The starting design, a 92-residue minibinder, lay with its second and fifth helices against a largely helical face of the FAD assembly factor SdhE from Oceanospirillaceae. All structures and changes in binding described here were computed, and none was measured.

Target sequence: MYSETDIKRLGWHCRRGMLELDVLLAPFLDQRFRSLPYEDQQRFEKLIECEDQDIFAWVMRNSEPEDPELQRIVNVILDDGQV

Starting design: QSVAEQALRIRNRILRLARRLGIYRTVRKYLRKAWRRYRNIFAGVTEEEEDEEDPAEAAEDAEAQAGLSRAELRRRMIRVVFRLFRLLRAHQ

This is the structural model for those sequences.
Amino acid sequence: MYSETDIKRLGWHCRRGMLELDVLLAPFLDQRFRSLPYEDQQRFEKLIECEDQDIFAWVMRNSEPEDPELQRIVNVILDDGQV
Amino acid sequence: QSVAEQALRIRNRILRLARRLGIYRTVRKYLRKAWRRYRNIFAGVTEEEEDEEDPAEAAEDAEAQAGLSRAELRRRMIRVVFRLFRLLRAHQ
């Protein structure tokens, strides 16, 4: 389970200097993260460890991650997963 | 219409969507950080002008957003956010 300390740590990681990502990721962490299944919370943590330009390209749909775990969480963030 | 005026109109659309999604305060906080980074574009724009609401645009957005699910509202907000930063980067 993710504690409030863990979520605070993730919040600091979401401050990346690419403001497009900050505007997308910070509200997600603040408003949706706590209600996610644990597996999707783990996927989010994995996502924010990636390079900014990769995350940007994925959320803009300029490319897709090779990793299915990253594919899943990107779709959850964009709310495109119709499962 | 200036780049600053275009950017403010797009920003206000984002904030209207954020209000519908219940995340207005958080989104506004991060957009103000973005505004400070692109301060050269917004030279001469006051905080009052930043917060100004155009009733005609608000009404158009309310009509266009009627009946959209939360998922559809989120996708629309994300697209408009990227449109804003594309505009800002092009004129930095």
């Amino acid at each position: 389970m993710y504690s409030e300390t863990d979520i605070k740590r993730l919040g600091w990681h979401c401050r990346r200097g690419m403001l497009e990502l900050d505007v997308l990721l910070a509200p997600f962490l603040d408003q949706r993260f706590r209600s996610l299944p644990y597996e999707d919370q783990q996927r989010f943590e994995k996502l924010i460890e990636c390079e900014d330009q990769d995350i940007f390209a994925w959320v803009m749909r300029n490319s897709e991650p090779e990793d299915p775990e990253l594919q899943r969480i990107v779709n959850v963030i964009l709310d495109d997963g119709q499962v | 219409q200036s780049v600053a005026e275009q950017a403010l109109r797009i920003r206000n659309r984002i904030l209207r969507l954020a209000r519908r999604l219940g995340i207005y305060r958080t989104v506004r906080k991060y957009l103000r950080k973005a505004w400070r980074r692109y301060r050269n574009i917004f030279a001469g724009v006051t905080e009052e002008e930043e917060d100004e609401e155009d009733p005609a645009e608000a009404a158009e957005d309310a009509e266009a957003q009627a009946g959209l699910s939360r998922a559809e509202l989120r996708r629309r907000m994300i697209r408009v956010v990227f449109r804003l930063f594309r505009l800002l980067r092009a004129h930095q």

On binder helix 2, Val27, Tyr30, Leu31 and Ala34 covered the target stretch from Leu19 to Pro27. On helix 5, Ile78, Val81, Phe82 and Phe85 met a mostly hydrophobic patch comprising target Glu20, Val23, Leu24, Phe56, Val59, Met60 and Leu78. Around it, binder Arg74, Arg75 and Arg89 formed salt bridges with target Asp79, Asp80 and Glu20, respectively.

The first candidate made three edits to helix 5: Arg75His, Val81Phe and Phe82Tyr. The predicted outcome was a decline in binding, and no reliable complex emerged. Lost pairing with target Asp80, extra bulk over target Val23, or a hydroxyl among target Phe56, Val59 and Met60 could each have contributed.

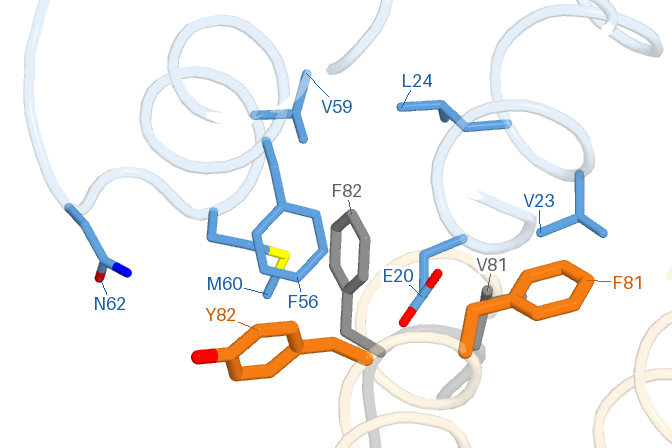
Phe82Tyr and Val81Phe near target Glu20, Val23, Phe56 and Met60, with old side chains in gray, new ones in orange and target residues in blue. Dashes in these pictures mark polar contacts in a single prediction; only those that persist from model to model count as bonds in the text.

Arg70Gln, Arg75Glu and Phe85Tyr together were likely detrimental to binding relative to the starting design. The binder's placement was again uncertain. Glu75 put a negative charge where arginine had paired with target Asp80, a plausible source of repulsion, while Tyr85 added a hydroxyl to a ring that had rested on target Glu20 and Val23.

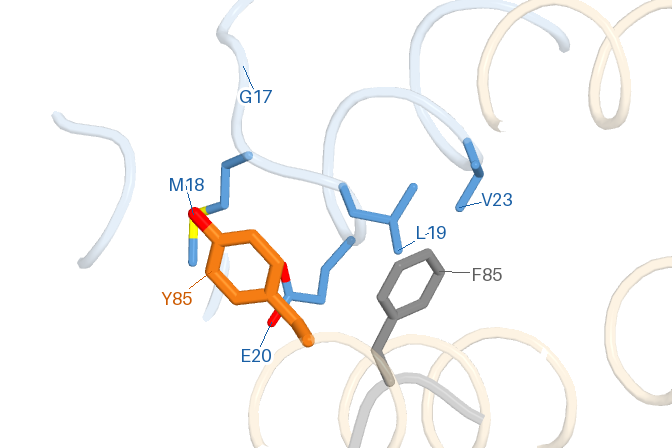
Phe85Tyr with target Leu19, Glu20 and Val23.

The binder was next changed by Tyr30Asn, Ala43Pro and Ile78Arg. A large predicted impairment followed, with no dependable docking. Asparagine offered less surface than the tyrosine that had covered target Asp22, Val23 and Ala26, and arginine brought charge to a site against target Leu24 and Leu78. The loop residue Ala43 had made no lasting contact.

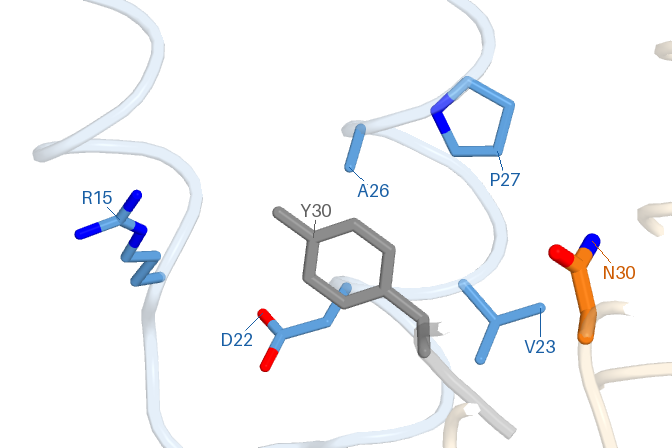
Tyr30Asn, overlaid on the earlier design's pose, with target Asp22, Val23 and Ala26.

Another candidate combined Tyr30Glu and Arg74Ile, and the computed outcome was an improvement. Arg74 had paired with target Asp79 but also sat near the like-charged target Arg32. Ile74 instead lay against target Leu24 and Leu78, plausibly extending the hydrophobic interface. Glu30 still touched target Ala26, although it came close to the acidic target Asp22, and the binder's Gly22 backbone gained a hydrogen bond to target Gln31. Both edits were carried forward.

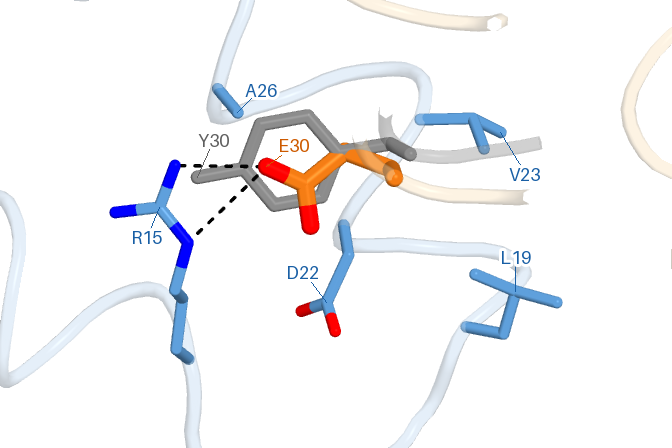
Tyr30Glu with target Arg15, Asp22, Val23 and Ala26.

Glu63Ala and Arg86Ala were predicted to be roughly neutral relative to the best design so far, and were not kept. Neither position, on helices 4 and 5 respectively, touched the target consistently before or after, which fitted the small effect of removing these charges.

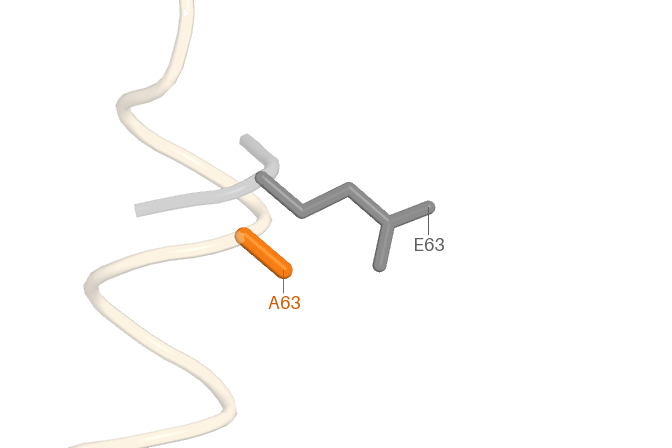
Glu63Ala, with no target residue near enough to be drawn.

Lys33Arg and Met77Gly were then introduced, and modelled binding was impaired. Position 33 remained a positive charge near target Arg15. Glycine gave up the contact Met77 had made with target Val23 and, as a poor helix former, may also have loosened helix 5. The hydrogen bond to target Gln31 disappeared as well.

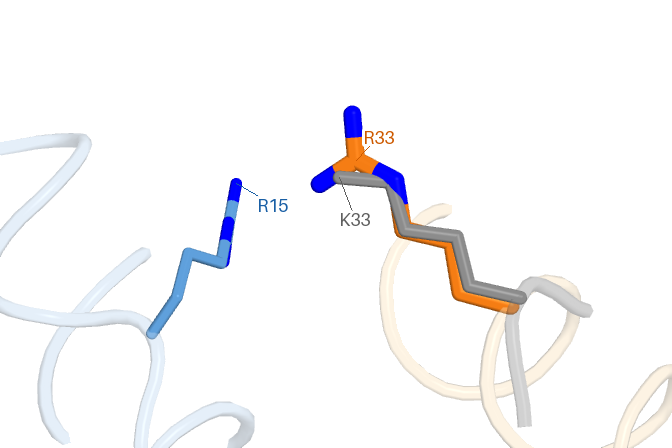
Lys33Arg with target Arg15.

The edits Val27Ile and Ala71Leu brought a steep decline in predicted binding, and the complex could not be modelled with confidence. Both enlarged small residues already touching the target, Val27 at target Val23 and Ala71 at target Leu78. One or both sites may have lacked room.

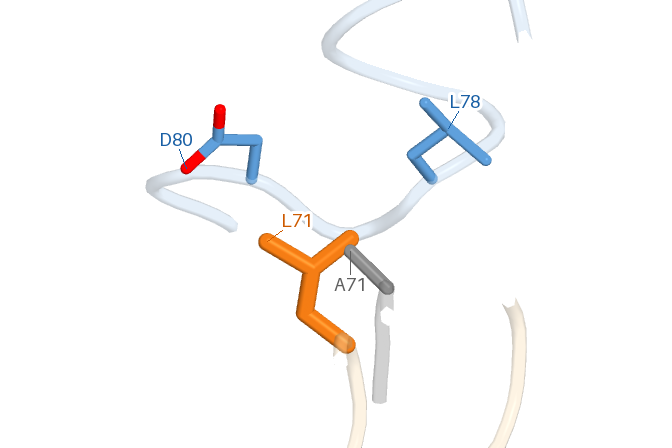
Ala71Leu with target Leu78 and Asp80.

Asn40His, Glu57Asp and Val80Ala were likely beneficial for binding, and this candidate became the best design so far. None of these positions held a persistent target contact in either form, so the contacts did not explain the gain. An indirect effect on the binder's fold was possible.

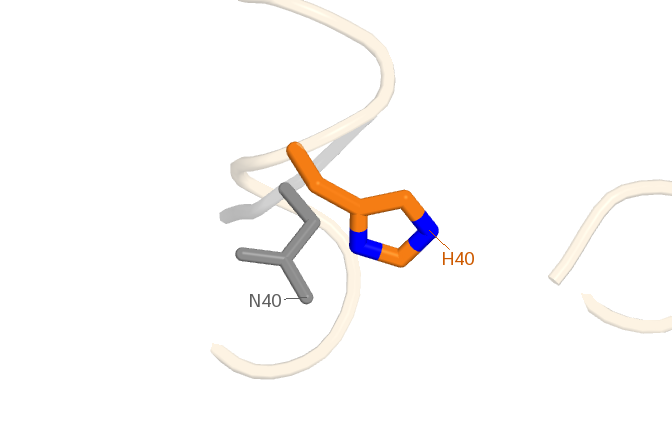
Asn40His, with no target residue within drawing range.

Helix 5 was changed by Arg70Leu and Ile78Leu, and a severe impairment was predicted. Leu70 stayed against target Asp79 and removed a like-charge approach to target Arg32. Ile78 had by then spanned target Glu20, Leu24, Phe56 and Met60, whereas leucine reached Val59 but left Glu20 and Phe56. Binder Ile74 and Met77 also lost their contacts with target Leu24 and Val23, suggesting that the helix sat less snugly.

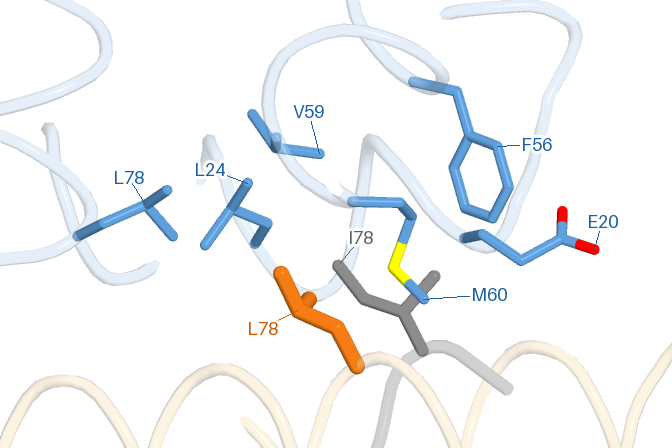
Ile78Leu with target Glu20, Leu24, Phe56, Val59 and Met60.

Glu30Gln was paired with Met77Glu, and the computed outcome was a large decline. In the best design so far, Glu30 formed a salt bridge with target Arg15, which neutral glutamine lost while touching target Val23 and Ala26. Glu77 made no sustained contact where methionine had covered Val23. The candidate thus surrendered both an ion pair and a hydrophobic contact.

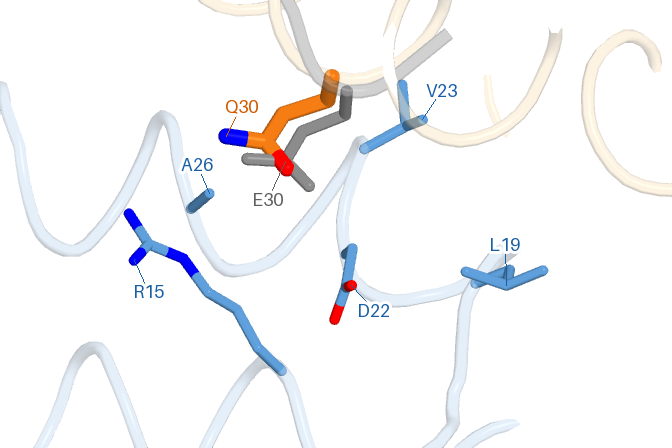
Glu30Gln with target Arg15, Asp22, Val23 and Ala26.

Glu30Met, Ala34Val and Arg75Trp were predicted to be highly detrimental, leaving no trustworthy binding mode. Methionine could not form the salt bridge with target Arg15, valine added a branched side chain against target Leu19, and tryptophan put a rigid ring where arginine had lain along target Met60 and Arg61. Crowding was plausible, but the effects could not be separated.

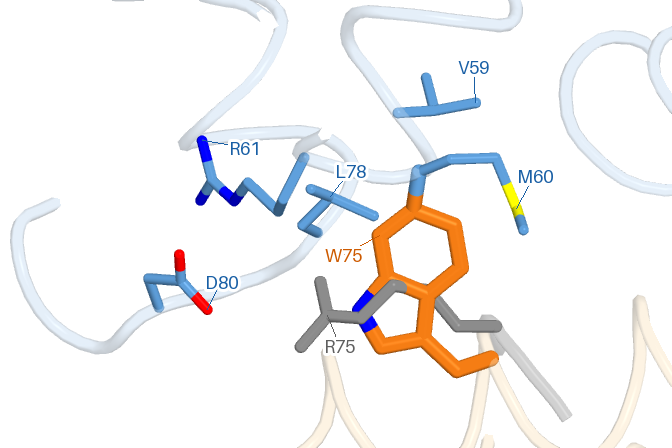
Arg75Trp with target Val59, Met60 and Arg61.

Glu30Gln was tried again, this time with Arg79Glu. What followed for modelled binding was a large impairment. Gln30 lay against target Asp22, Val23 and Ala26 without pairing with Arg15, and binder Glu79 lost the contact arginine had made with target Met60. Both glutamine candidates also added an acid to helix 5, so the decline could not be assigned to glutamine alone.

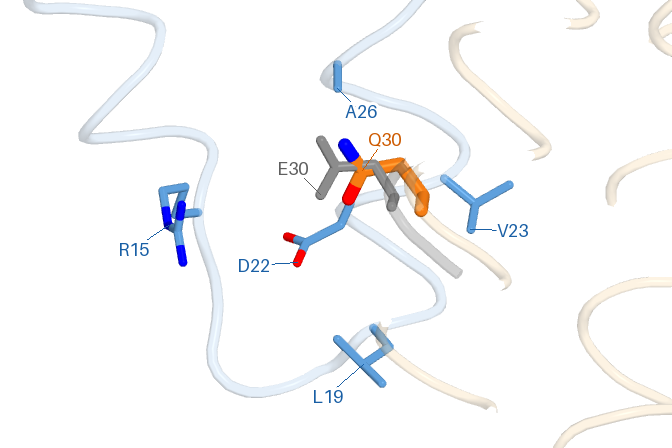
Glu30Gln beside target Arg15, Leu19, Asp22 and Ala26.

A further candidate carried Ile74Leu, Arg75Phe and Val81Met. Predicted binding declined sharply, and the binder found no well-defined position. Ile74 had fitted against target Leu24 and Leu78, Arg75 along target Met60 and Arg61, and Val81 against target Leu19, Glu20 and Val23. All the replacements were hydrophobic, suggesting that shape mattered as well as hydrophobicity.

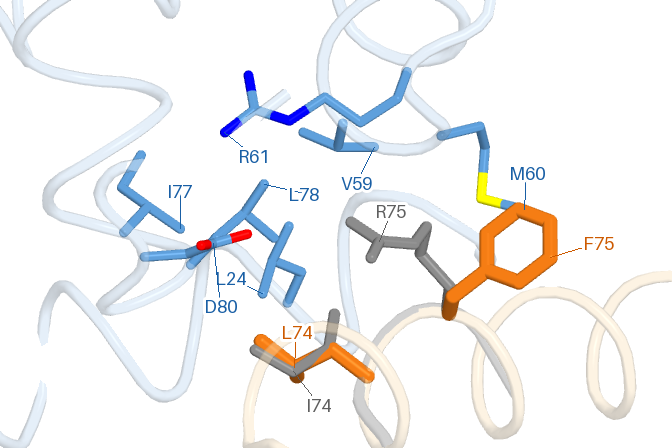
Arg75Phe and Ile74Leu, overlaid on the earlier design's pose, with target Leu24, Met60, Arg61 and Leu78.

Glu50Met and Phe85Val were likely very beneficial relative to the best design so far, and both were carried forward. Position 50, on helix 3, had no stable contact with the target. Val85 kept the contact with target Leu19 using a much smaller side chain, while binder Leu31 newly reached Leu19 and binder Glu30 settled against target Asp22. Removing the ring may have let helix 2 seat more closely, although neither edit was tested alone.

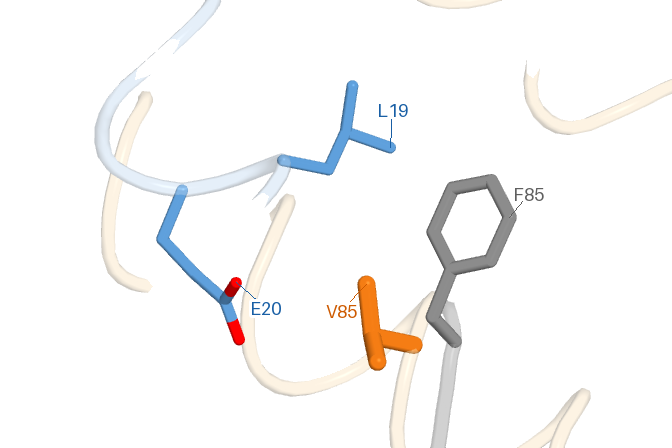
Phe85Val with target Leu19 and Glu20.

The binder was then changed by Glu30Asp and Arg75Tyr, with impaired binding predicted. The shorter aspartate kept the salt bridge to target Arg15 but no longer touched target Asp22 or Ala26. Tyr75 retained target Met60 but lost Val59. The reduced packing apparently outweighed any relief from like charges at target Asp22 and Arg61.

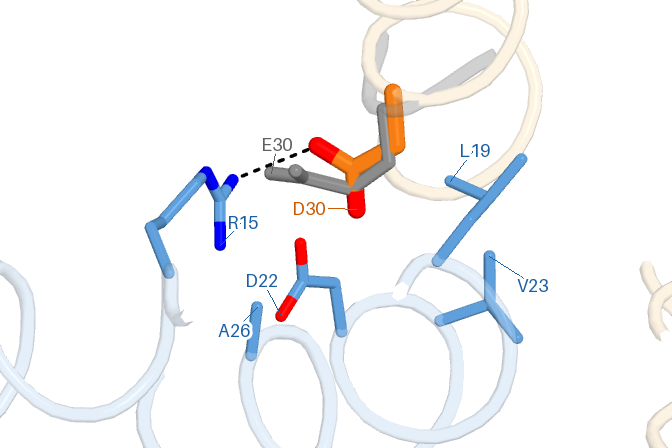
Glu30Asp with target Arg15, Asp22 and Ala26.

With Ile23Met and Val85Ala, the computed outcome was a large decline. Binder Met23 touched target Pro27 just as isoleucine had. Ala85, however, lost target Leu19 and only grazed target Glu20, suggesting that alanine was too small to fill the site.

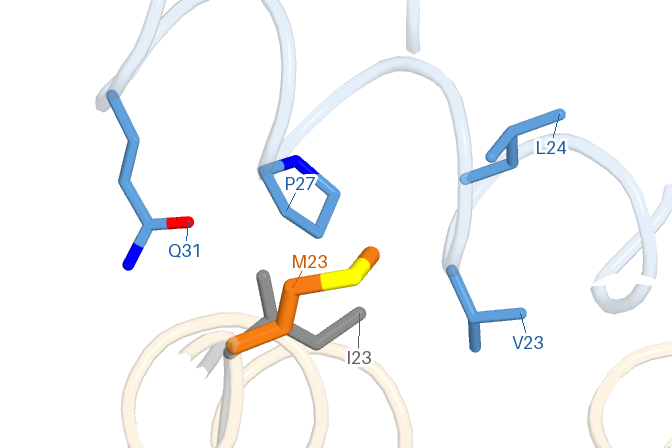
Ile23Met with target Val23, Pro27 and Gln31.

Arg75His, Ile78Leu and Val81Ile were likely detrimental to binding. His75 hydrogen-bonded to the backbone of target Val59 and stayed against Met60, and Ile81 kept valine's contacts. Binder Leu78 gained target Glu20 but lost Leu24 and Phe56. Both leucine candidates had therefore lost Phe56, consistent with isoleucine fitting this site better.

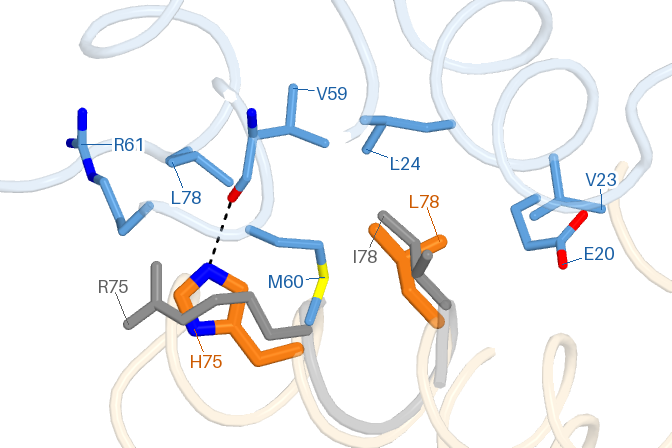
Ile78Leu and Arg75His with target Glu20, Leu24, Val59 and Met60.

Glu30Met and Ala71Glu had essentially no net effect on predicted binding and were not adopted. Met30 lost the salt bridge to target Arg15, but covered target Asp22, Val23 and Ala26 without charge repulsion. Glu71 formed a salt bridge with target Arg61 and lay against target Leu78. These gains may have offset the loss, and position 71 evidently had room for a longer polar residue.

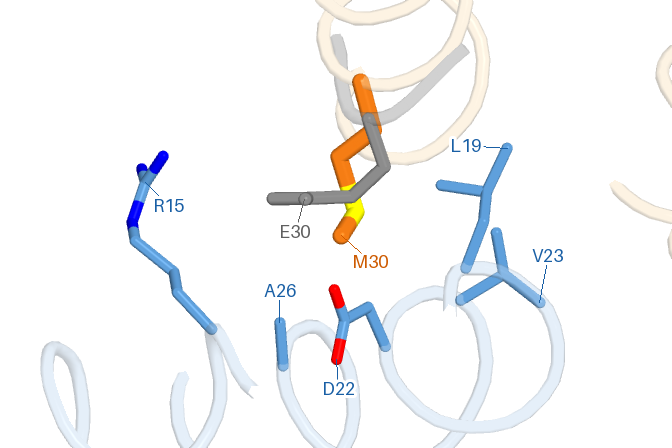
Glu30Met with target Arg15, Asp22, Val23 and Ala26.

The edits Ile23Thr, Lys33Glu and Arg79Gln left computed binding about unchanged and were not retained. Binder Thr23 still met target Pro27, and binder Gln79 still met target Met60. Glu33 turned a like-charge approach to target Arg15 into a salt bridge, yet no overall gain appeared, perhaps because solvent-exposed ion pairs often contribute little.

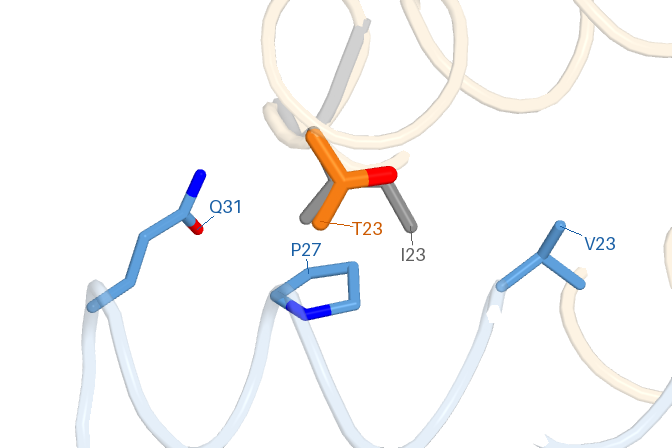
Ile23Thr with target Val23, Pro27 and Gln31.

The best design overall carried Tyr30Glu, Asn40His, Glu50Met, Glu57Asp, Arg74Ile, Val80Ala and Phe85Val. It was predicted to bind far better than the starting design, through a confidently modelled interface.

Final design: QSVAEQALRIRNRILRLARRLGIYRTVRKELRKAWRRYRHIFAGVTEEEMDEEDPADAAEDAEAQAGLSRAELIRRMIRAVFRLVRLLRAHQ

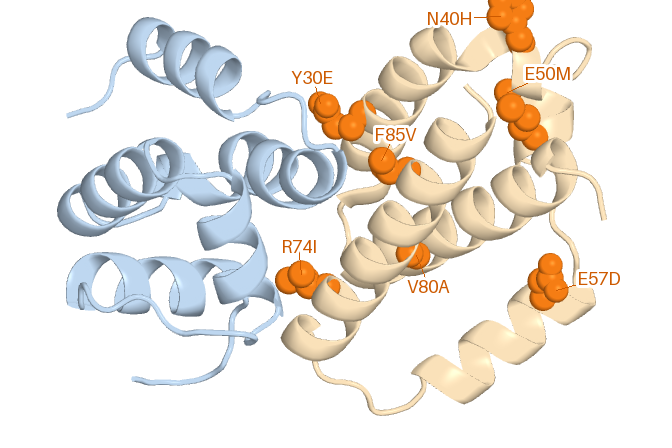
The whole final complex, with the target in pale blue, the binder in pale orange and side chains that differ from the start as orange spheres.

Because edits were always made in groups, preferences at single positions remained inferences. The predictions favored closely fitted hydrophobic side chains on binder helix 5: Ile74 against target Leu24 and Leu78; Met77 against target Val23; Ile78 against target Leu24, Phe56 and Met60; Val81 against target Leu19, Glu20 and Val23; and Phe82 against target Glu20 and Phe56. At position 85, valine was favored against target Leu19, over both aromatic rings and alanine. Arg75 lay along target Val59 and Met60, and every candidate replacing it was predicted to bind less well.

On binder helix 2, the predictions favored compact Val27 against target Val23, and Leu31 and Ala34 against target Leu19. Position 30 was best served by a side chain long enough to reach target Asp22 and Ala26. Glutamate also paired with target Arg15, although methionine was tolerated alongside Glu71. Peripheral binder positions 23, 33 and 79 accepted polar substitutions that preserved contact, and added salt bridges brought no evident gain. The predictions argued against enlarging binder residues 27, 34 or 81, placing acids at 75, 77 or 79, removing the side chain at 77, or exchanging Ile78 for arginine or even leucine.